# Nanobody design against a Kaistia phage tail assembly chaperone

Target, a phage tail assembly chaperone from Kaistia: MATREDPDEATRFVWDAFWCLTTDRPVGFATGPIPWTAIDRFAIRHRLDDADSFERFHALIRAMDSTYLDHLEREREKARKDQPHNGNA

Starting nanobody (numbered sequentially, not by an antibody scheme): QVQLVESGGGLVQAGGSLRLSCAASGSIDFIFRMGWYRQAPGKQRELVAVIYAGVVTDYADSVEGRSTISSDNAKNTVYLQLSSLKPEDTAVYYCNANVVQFGGPAVLSSYWGQGTQVTVSS

All structures and outcomes here are computed rather than measured, with each effect inferred by comparing predicted interfaces.

## Charged and aromatic contacts across the loops

The first design makes D58E and Y111F in the starting nanobody, the initial reference. D58 in CDR2 forms a salt bridge with target R56, and Y111 in CDR3 rests on target A2 and R4. In terms of binding, the pair presumably leaves the binder on par with the reference, which is kept. Both new residues preserve these contacts, although binder R33 and N98 lose some packing. The longer acid still reaches the arginine, and the tyrosine hydroxyl seems dispensable.

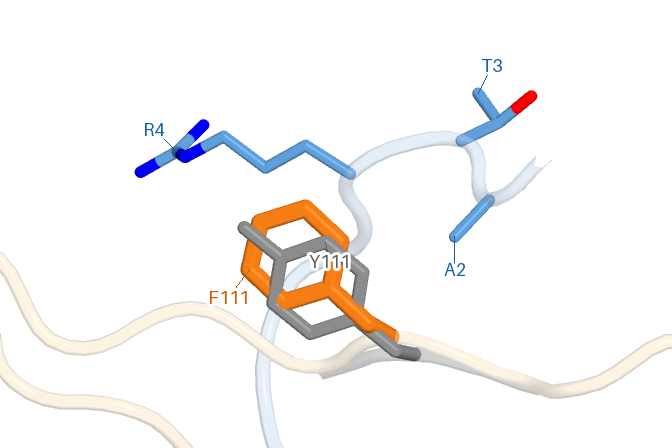
Y111F beside target A2, T3 and R4, with the old side chain gray, the new one orange and target residues blue. Throughout, dashed lines are the polar contacts of just the one model drawn; the discussion ignores those that don't recur across predictions.

The next design combines F32Q and F102H. F32 in CDR1 lies against target T11, V14 and L60, while F102 in CDR3 meets target W19, T67, Y68 and H71. Predicted affinity is greatly diminished versus the reference. The model cannot place this binder with confidence, so its contacts are unknown. Putting polar side chains into two largely hydrophobic sites is a likely cause, though their shares cannot be separated.

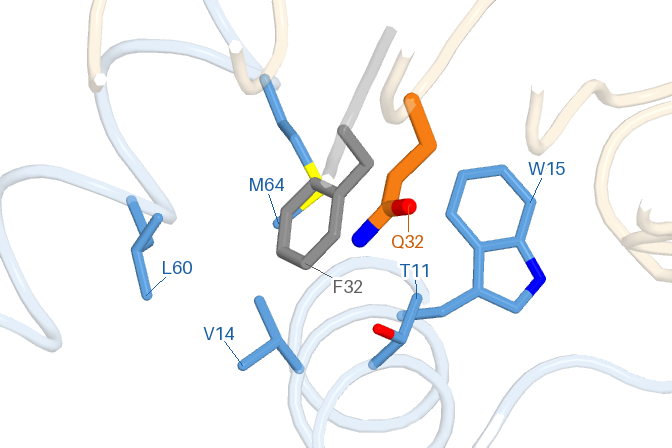
F32Q with target T11, V14, W15, L60 and M64.

F32W enlarges the same CDR1 ring, while L108V shortens a CDR3 leucine touching target P7, T11 and W15. The change is predicted to hurt binding. W32 keeps the old contacts, reaches target M64 and hydrogen-bonds to T11. V108 gains a backbone hydrogen bond with target E5 but packs only against W15, and binder R33 and N98 lose packing too. The lost coverage around target P7 and T11 may outweigh the new bonds.

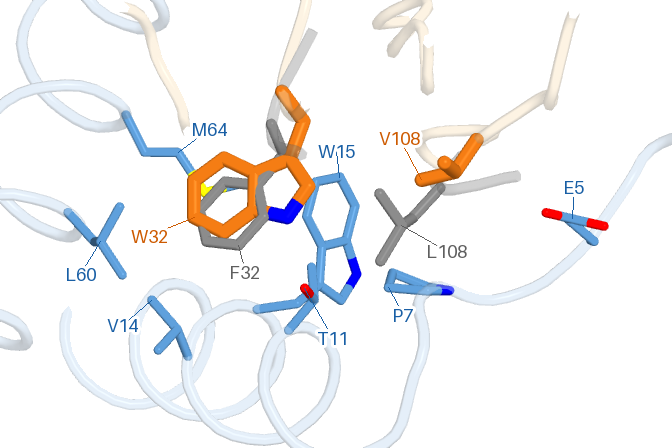
F32W and L108V with target E5, P7, T11, V14, W15, L60 and M64.

V56T alters a CDR2 valine lying on target R56 and L60, and F102W enlarges the ring beside target W19 and Y68. With both in place, predicted binding falls. The binder adopts another pose, in which T56 meets target Y68 and W102 has no stable partner. The indole may be too bulky for the original site, or the threonine too polar.

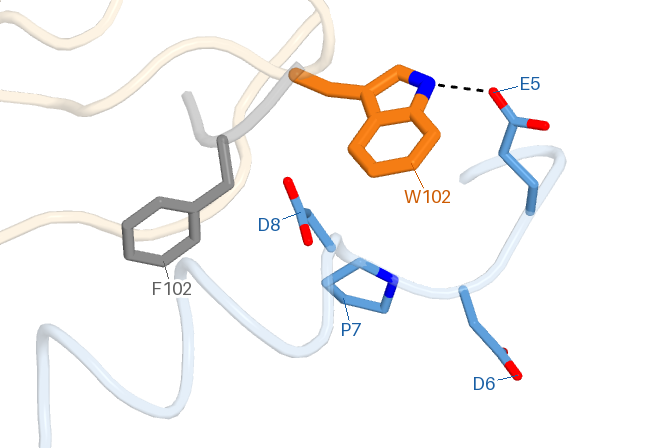
F102W with target E5, D6, P7 and D8, the old binder laid onto the new pose.

V56P and L108N replace the valine on target R56 and L60 and the leucine on target P7, T11 and W15. This form is expected to grip the target less tightly. No reliable pose emerges. Proline could distort CDR2, and asparagine is a poor match for a tryptophan face. None of these variants displaces the starting design.

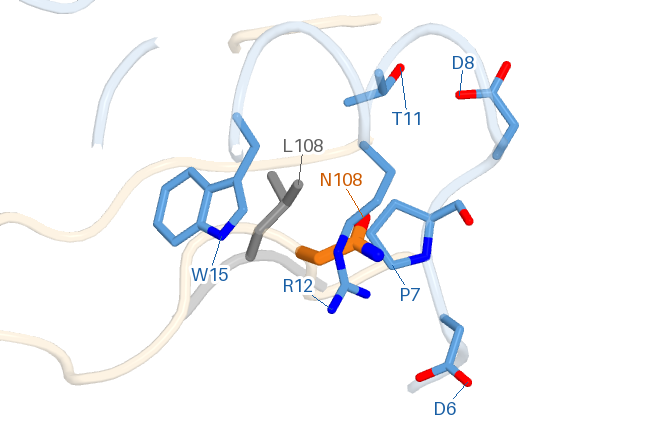
L108N with target D6, P7, D8, T11, R12 and W15, the variant laid onto the earlier design's pose.

## The target's N-terminus and helical face

G104R and S109D both sit in CDR3. G104 has no steady partner, while S109 touches and hydrogen-bonds to target R4. In terms of binding, the pair presumably makes the binder superior, and it becomes the reference. D109 forms a salt bridge with R4, a plausible source of the gain. R104 makes no lasting contact, though an indirect effect is possible. Binder D29 loses its salt bridge to target R74, and R33 its packing on target D8.

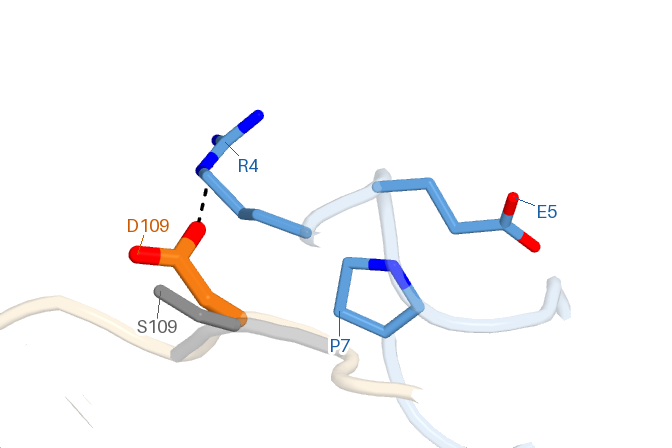
S109D with target R4, E5 and P7.

F32M comes next, together with S110I. In this reference F32 touches target T11, V14, L60 and M64, and S110 in CDR3 pairs backbone to backbone with target E5. Predicted affinity improves, and both substitutions are carried forward. M32 trades L60 for W15, and I110 lies along target E5, D6 and P7. Binder Y52 reaches target A10, and V100 and F102 reach M64. Flexible methionine may let the hydrophobic surfaces settle together more closely, although I110 could also contribute. The gain comes despite D109 leaving target R4 and N98 losing its hydrogen bond to target T11.

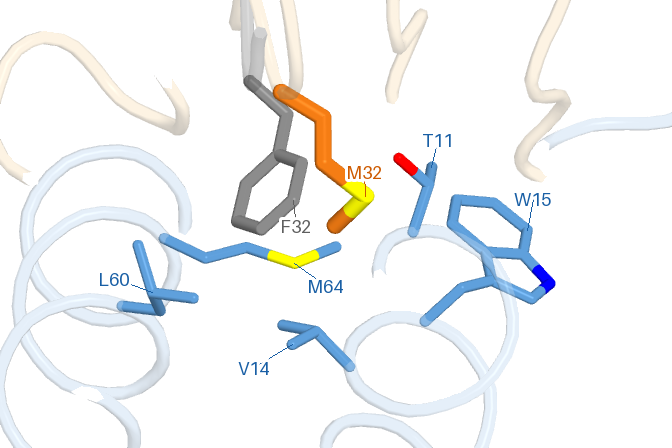
F32M with target T11, V14, W15, L60 and M64.

F30V shrinks a CDR1 ring covering target A63, M64 and T67, and V107P replaces a CDR3 residue that only grazes target W15. The change is predicted to hurt binding badly and is dropped. V30 no longer reaches A63. P107 and F102 now pack on W15 and D29 regains its salt bridge, but F102 loses a backbone hydrogen bond to target H71, and A106 leaves target W19. Valine probably underfills the site, and proline may also reshape CDR3.

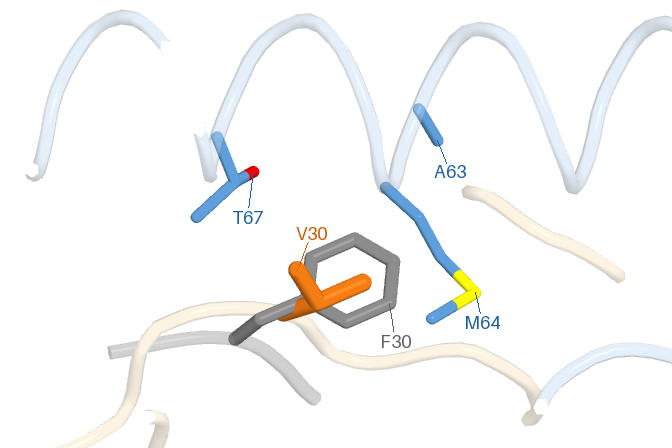
F30V with target A63, M64 and T67.

R33S and N98H follow. In the current model, R33 in CDR1 packs against target D8 and forms a salt bridge with it, while N98 in CDR3 touches target T11. With both in place, predicted binding rises, making this the reference. S33 merely brushes T11, but H98 spreads over target P7, D8 and T11 and hydrogen-bonds to D8. Histidine appears to take over the arginine's partner while covering more of the helix, perhaps using room that serine frees.

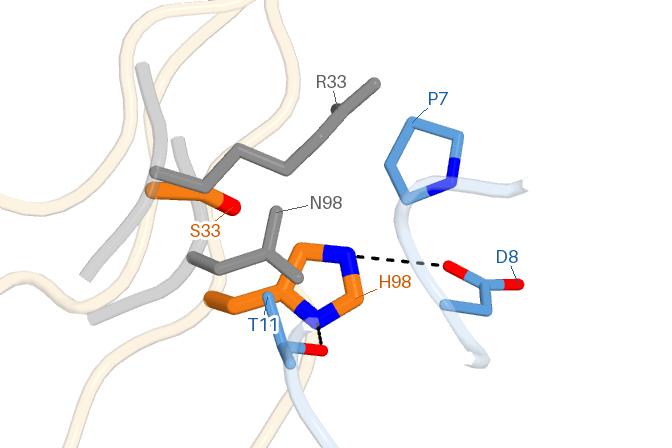
N98H and R33S with target P7, D8 and T11.

## CDR2 and the interface rim

D29N and D58N each turn an acid into an amide. D29 in CDR1 now only skims target T67, H71 and R74, whereas D58 holds its salt bridge to target R56. This form is expected to grip less tightly and is set aside. N29 stays marginal, and N58 has no steady contact. Since the design with glutamate at 58 holds level, the missing charge there is the likelier cause.

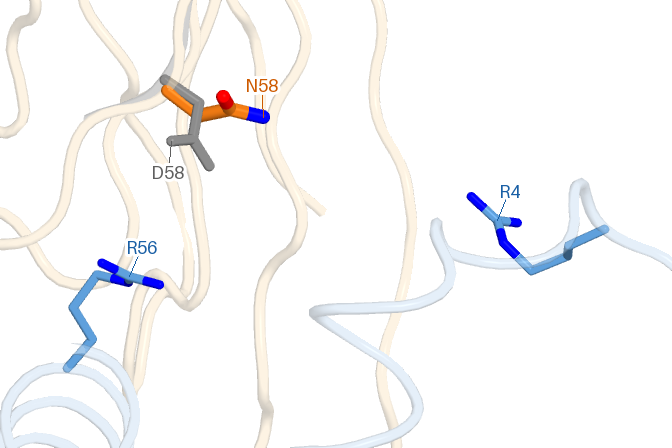
D58N with target R4 and R56.

V55I and I110N alter two peripheral residues. V55 in CDR2 grazes target A59 and L60, and I110 by now only grazes target D8. In terms of binding, the pair presumably leaves the binder on par with the reference, which stays. I55 lightly meets target A59 and A63, and N110 remains near D8. Neither seems buried enough to matter much.

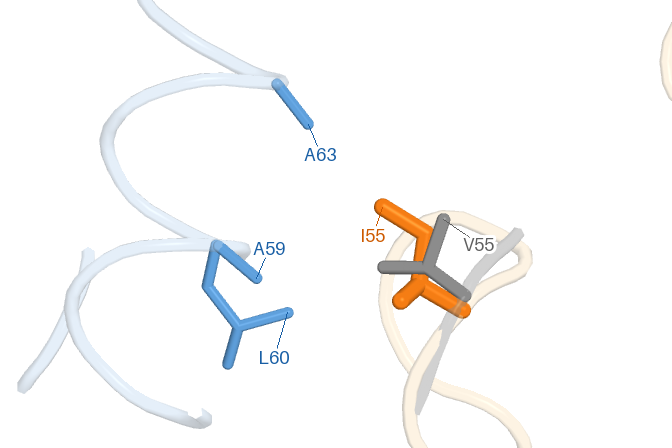
V55I with target A59, L60 and A63.

V56L lengthens the valine on target R56 and L60, again alongside I110N at the edge by target D8. Predicted affinity is retained, and the reference is unchanged. L56 keeps both partners, N110 stays peripheral, and binder L108 picks up target R12. Leucine apparently supplies the same nonpolar contact as valine.

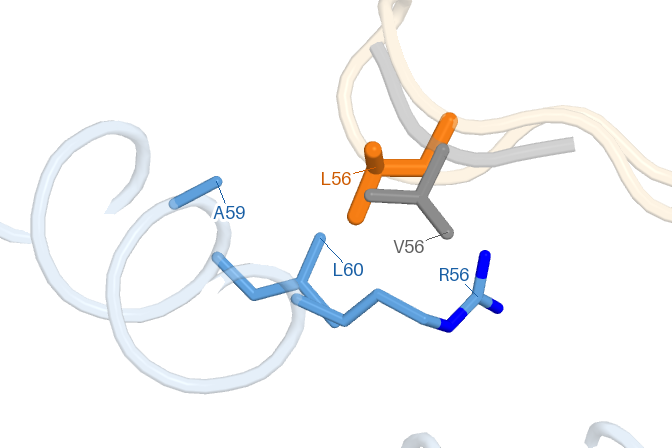
V56L with target R56, A59 and L60.

## CDR1 and CDR3 along the helices

D29Y replaces the acid skimming target T67, H71 and R74, while F30V again removes the ring on target A63, M64 and T67. The change is predicted to hurt binding severely. Y29 stays marginal, V30 misses M64, and binder M32 loses target W15. New contacts from Y52 to target R56 and from L108 to target R12 do not compensate. Both designs containing F30V fare very poorly, which suggests the ring matters, although it is never changed alone.

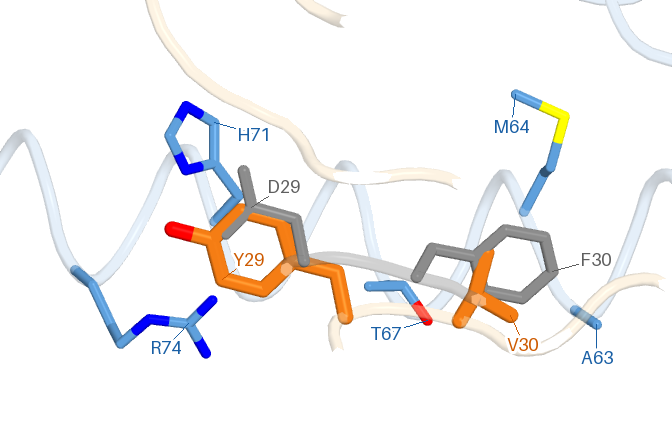
F30V and D29Y with target A63, M64, T67, H71 and R74.

V56L returns at the site on target R56 and L60, now with A106P, whose CDR3 alanine lies against target W15 and W19. With these in place, predicted binding stays level, and neither is adopted. Both keep the same partners. Proline's compact ring seems to suit the tryptophans about as well as alanine's methyl group.

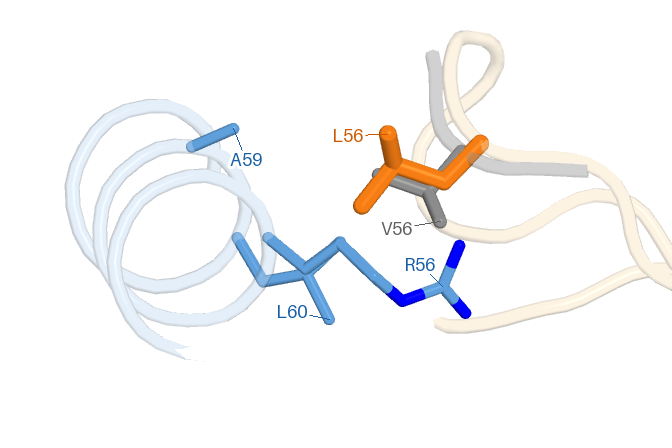
V56L with target R56, A59 and L60.

V107T and I110N add polarity where the binder only brushes target W15 and D8, respectively. This form is expected to grip just as tightly, so the reference stands. The new contacts are equally faint, and both side chains probably remain exposed enough to tolerate polar groups.

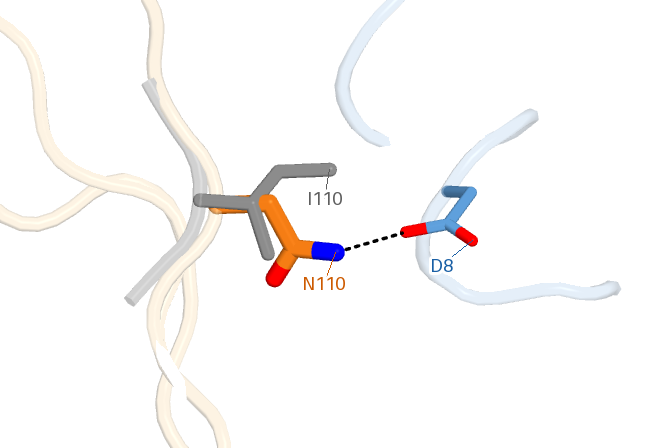
I110N with target D8.

F102Y is paired with I110L, near target D8. F102 sits among target W19, M64, T67, Y68 and H71, with a backbone hydrogen bond to H71. In terms of binding, the pair presumably makes the binder neither better nor worse, and it is not kept. Y102 preserves the packing and hydrogen-bonds to T67 and the M64 backbone instead of H71, while L110 stays marginal. The new bonds may only repay the lost one and the cost of burying a hydroxyl.

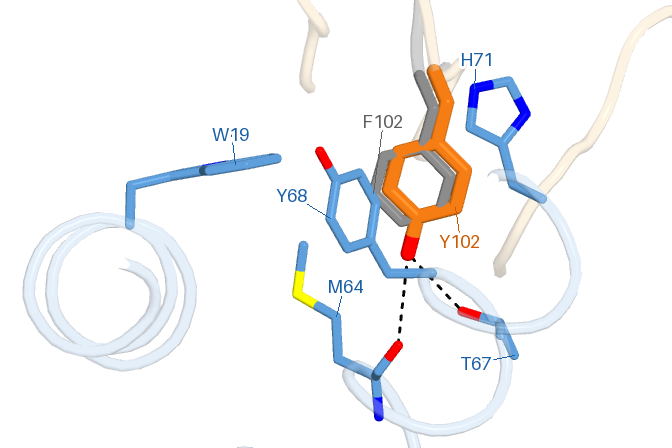
F102Y with target W19, M64, T67, Y68 and H71.

D29Q and S33M lengthen two CDR1 residues, the first skimming target T67, H71 and R74 and the second target T11. Predicted affinity is sharply diminished. Q29 packs on H71, and M33 only grazes target P7 and T11. Binder V100 and F102 lose target M64, and F102 also loses W19. Methionine may crowd H98 and shift CDR3, but the contacts do not show which substitution is responsible.

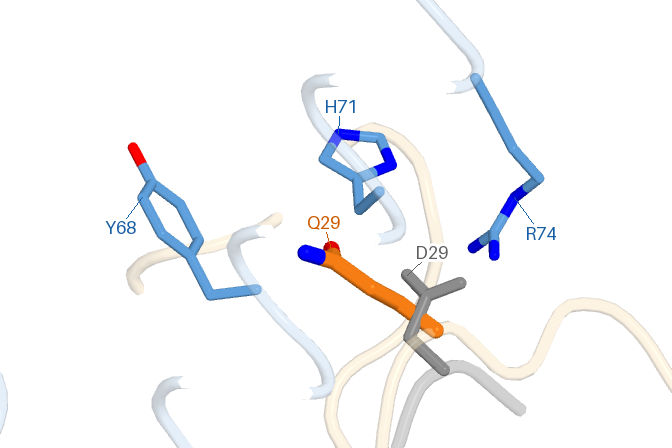
D29Q with target Y68, H71 and R74.

## The overall interface

The best design is the reference established by R33S and N98H, which also carries F32M, G104R, S109D and S110I. It has a confidently modelled interface and is predicted to bind far better than the start.

Final sequence: QVQLVESGGGLVQAGGSLRLSCAASGSIDFIMSMGWYRQAPGKQRELVAVIYAGVVTDYADSVEGRSTISSDNAKNTVYLQLSSLKPEDTAVYYCNAHVVQFGRPAVLDIYWGQGTQVTVSS

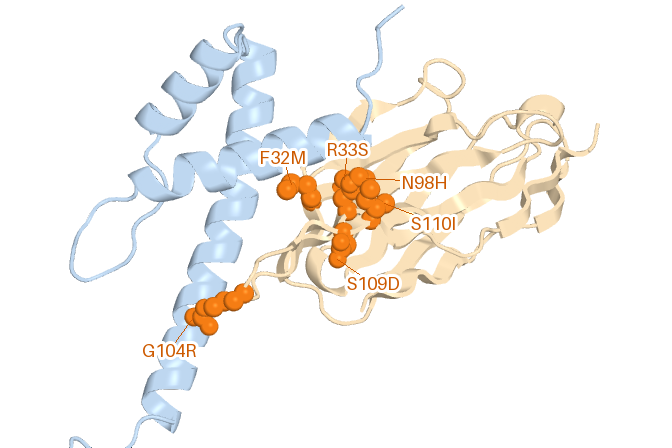
The final complex, with the target pale blue, the binder pale orange and side chains that differ from the start as orange spheres.

The predictions favor a hydrophobic core against the target's helices. Binder F30 covers target A63, M64 and T67, and a flexible M32 fits among T11, V14, W15 and M64. Phenylalanine or tyrosine suits binder position 102, between target W19 and Y68. Nonpolar V100 and L108, with alanine or proline at 106, cover target W15, while Y52 and a valine or leucine at 56 meet target L60.

Around this core, the models favor an acid at binder position 58 for target R56, and H98 with a small residue at 33 for target D8. Positions 55, 107 and 110 tolerate the modest changes tried in the final background. Because substitutions come in pairs, the cautions are inferences: avoid shrinking F30 or L108, putting polar residues at 32 or 108, using histidine or tryptophan at 102, using threonine or proline at 56, and neutralizing D58. D29 is also best kept, since every design replacing it is predicted to bind less well.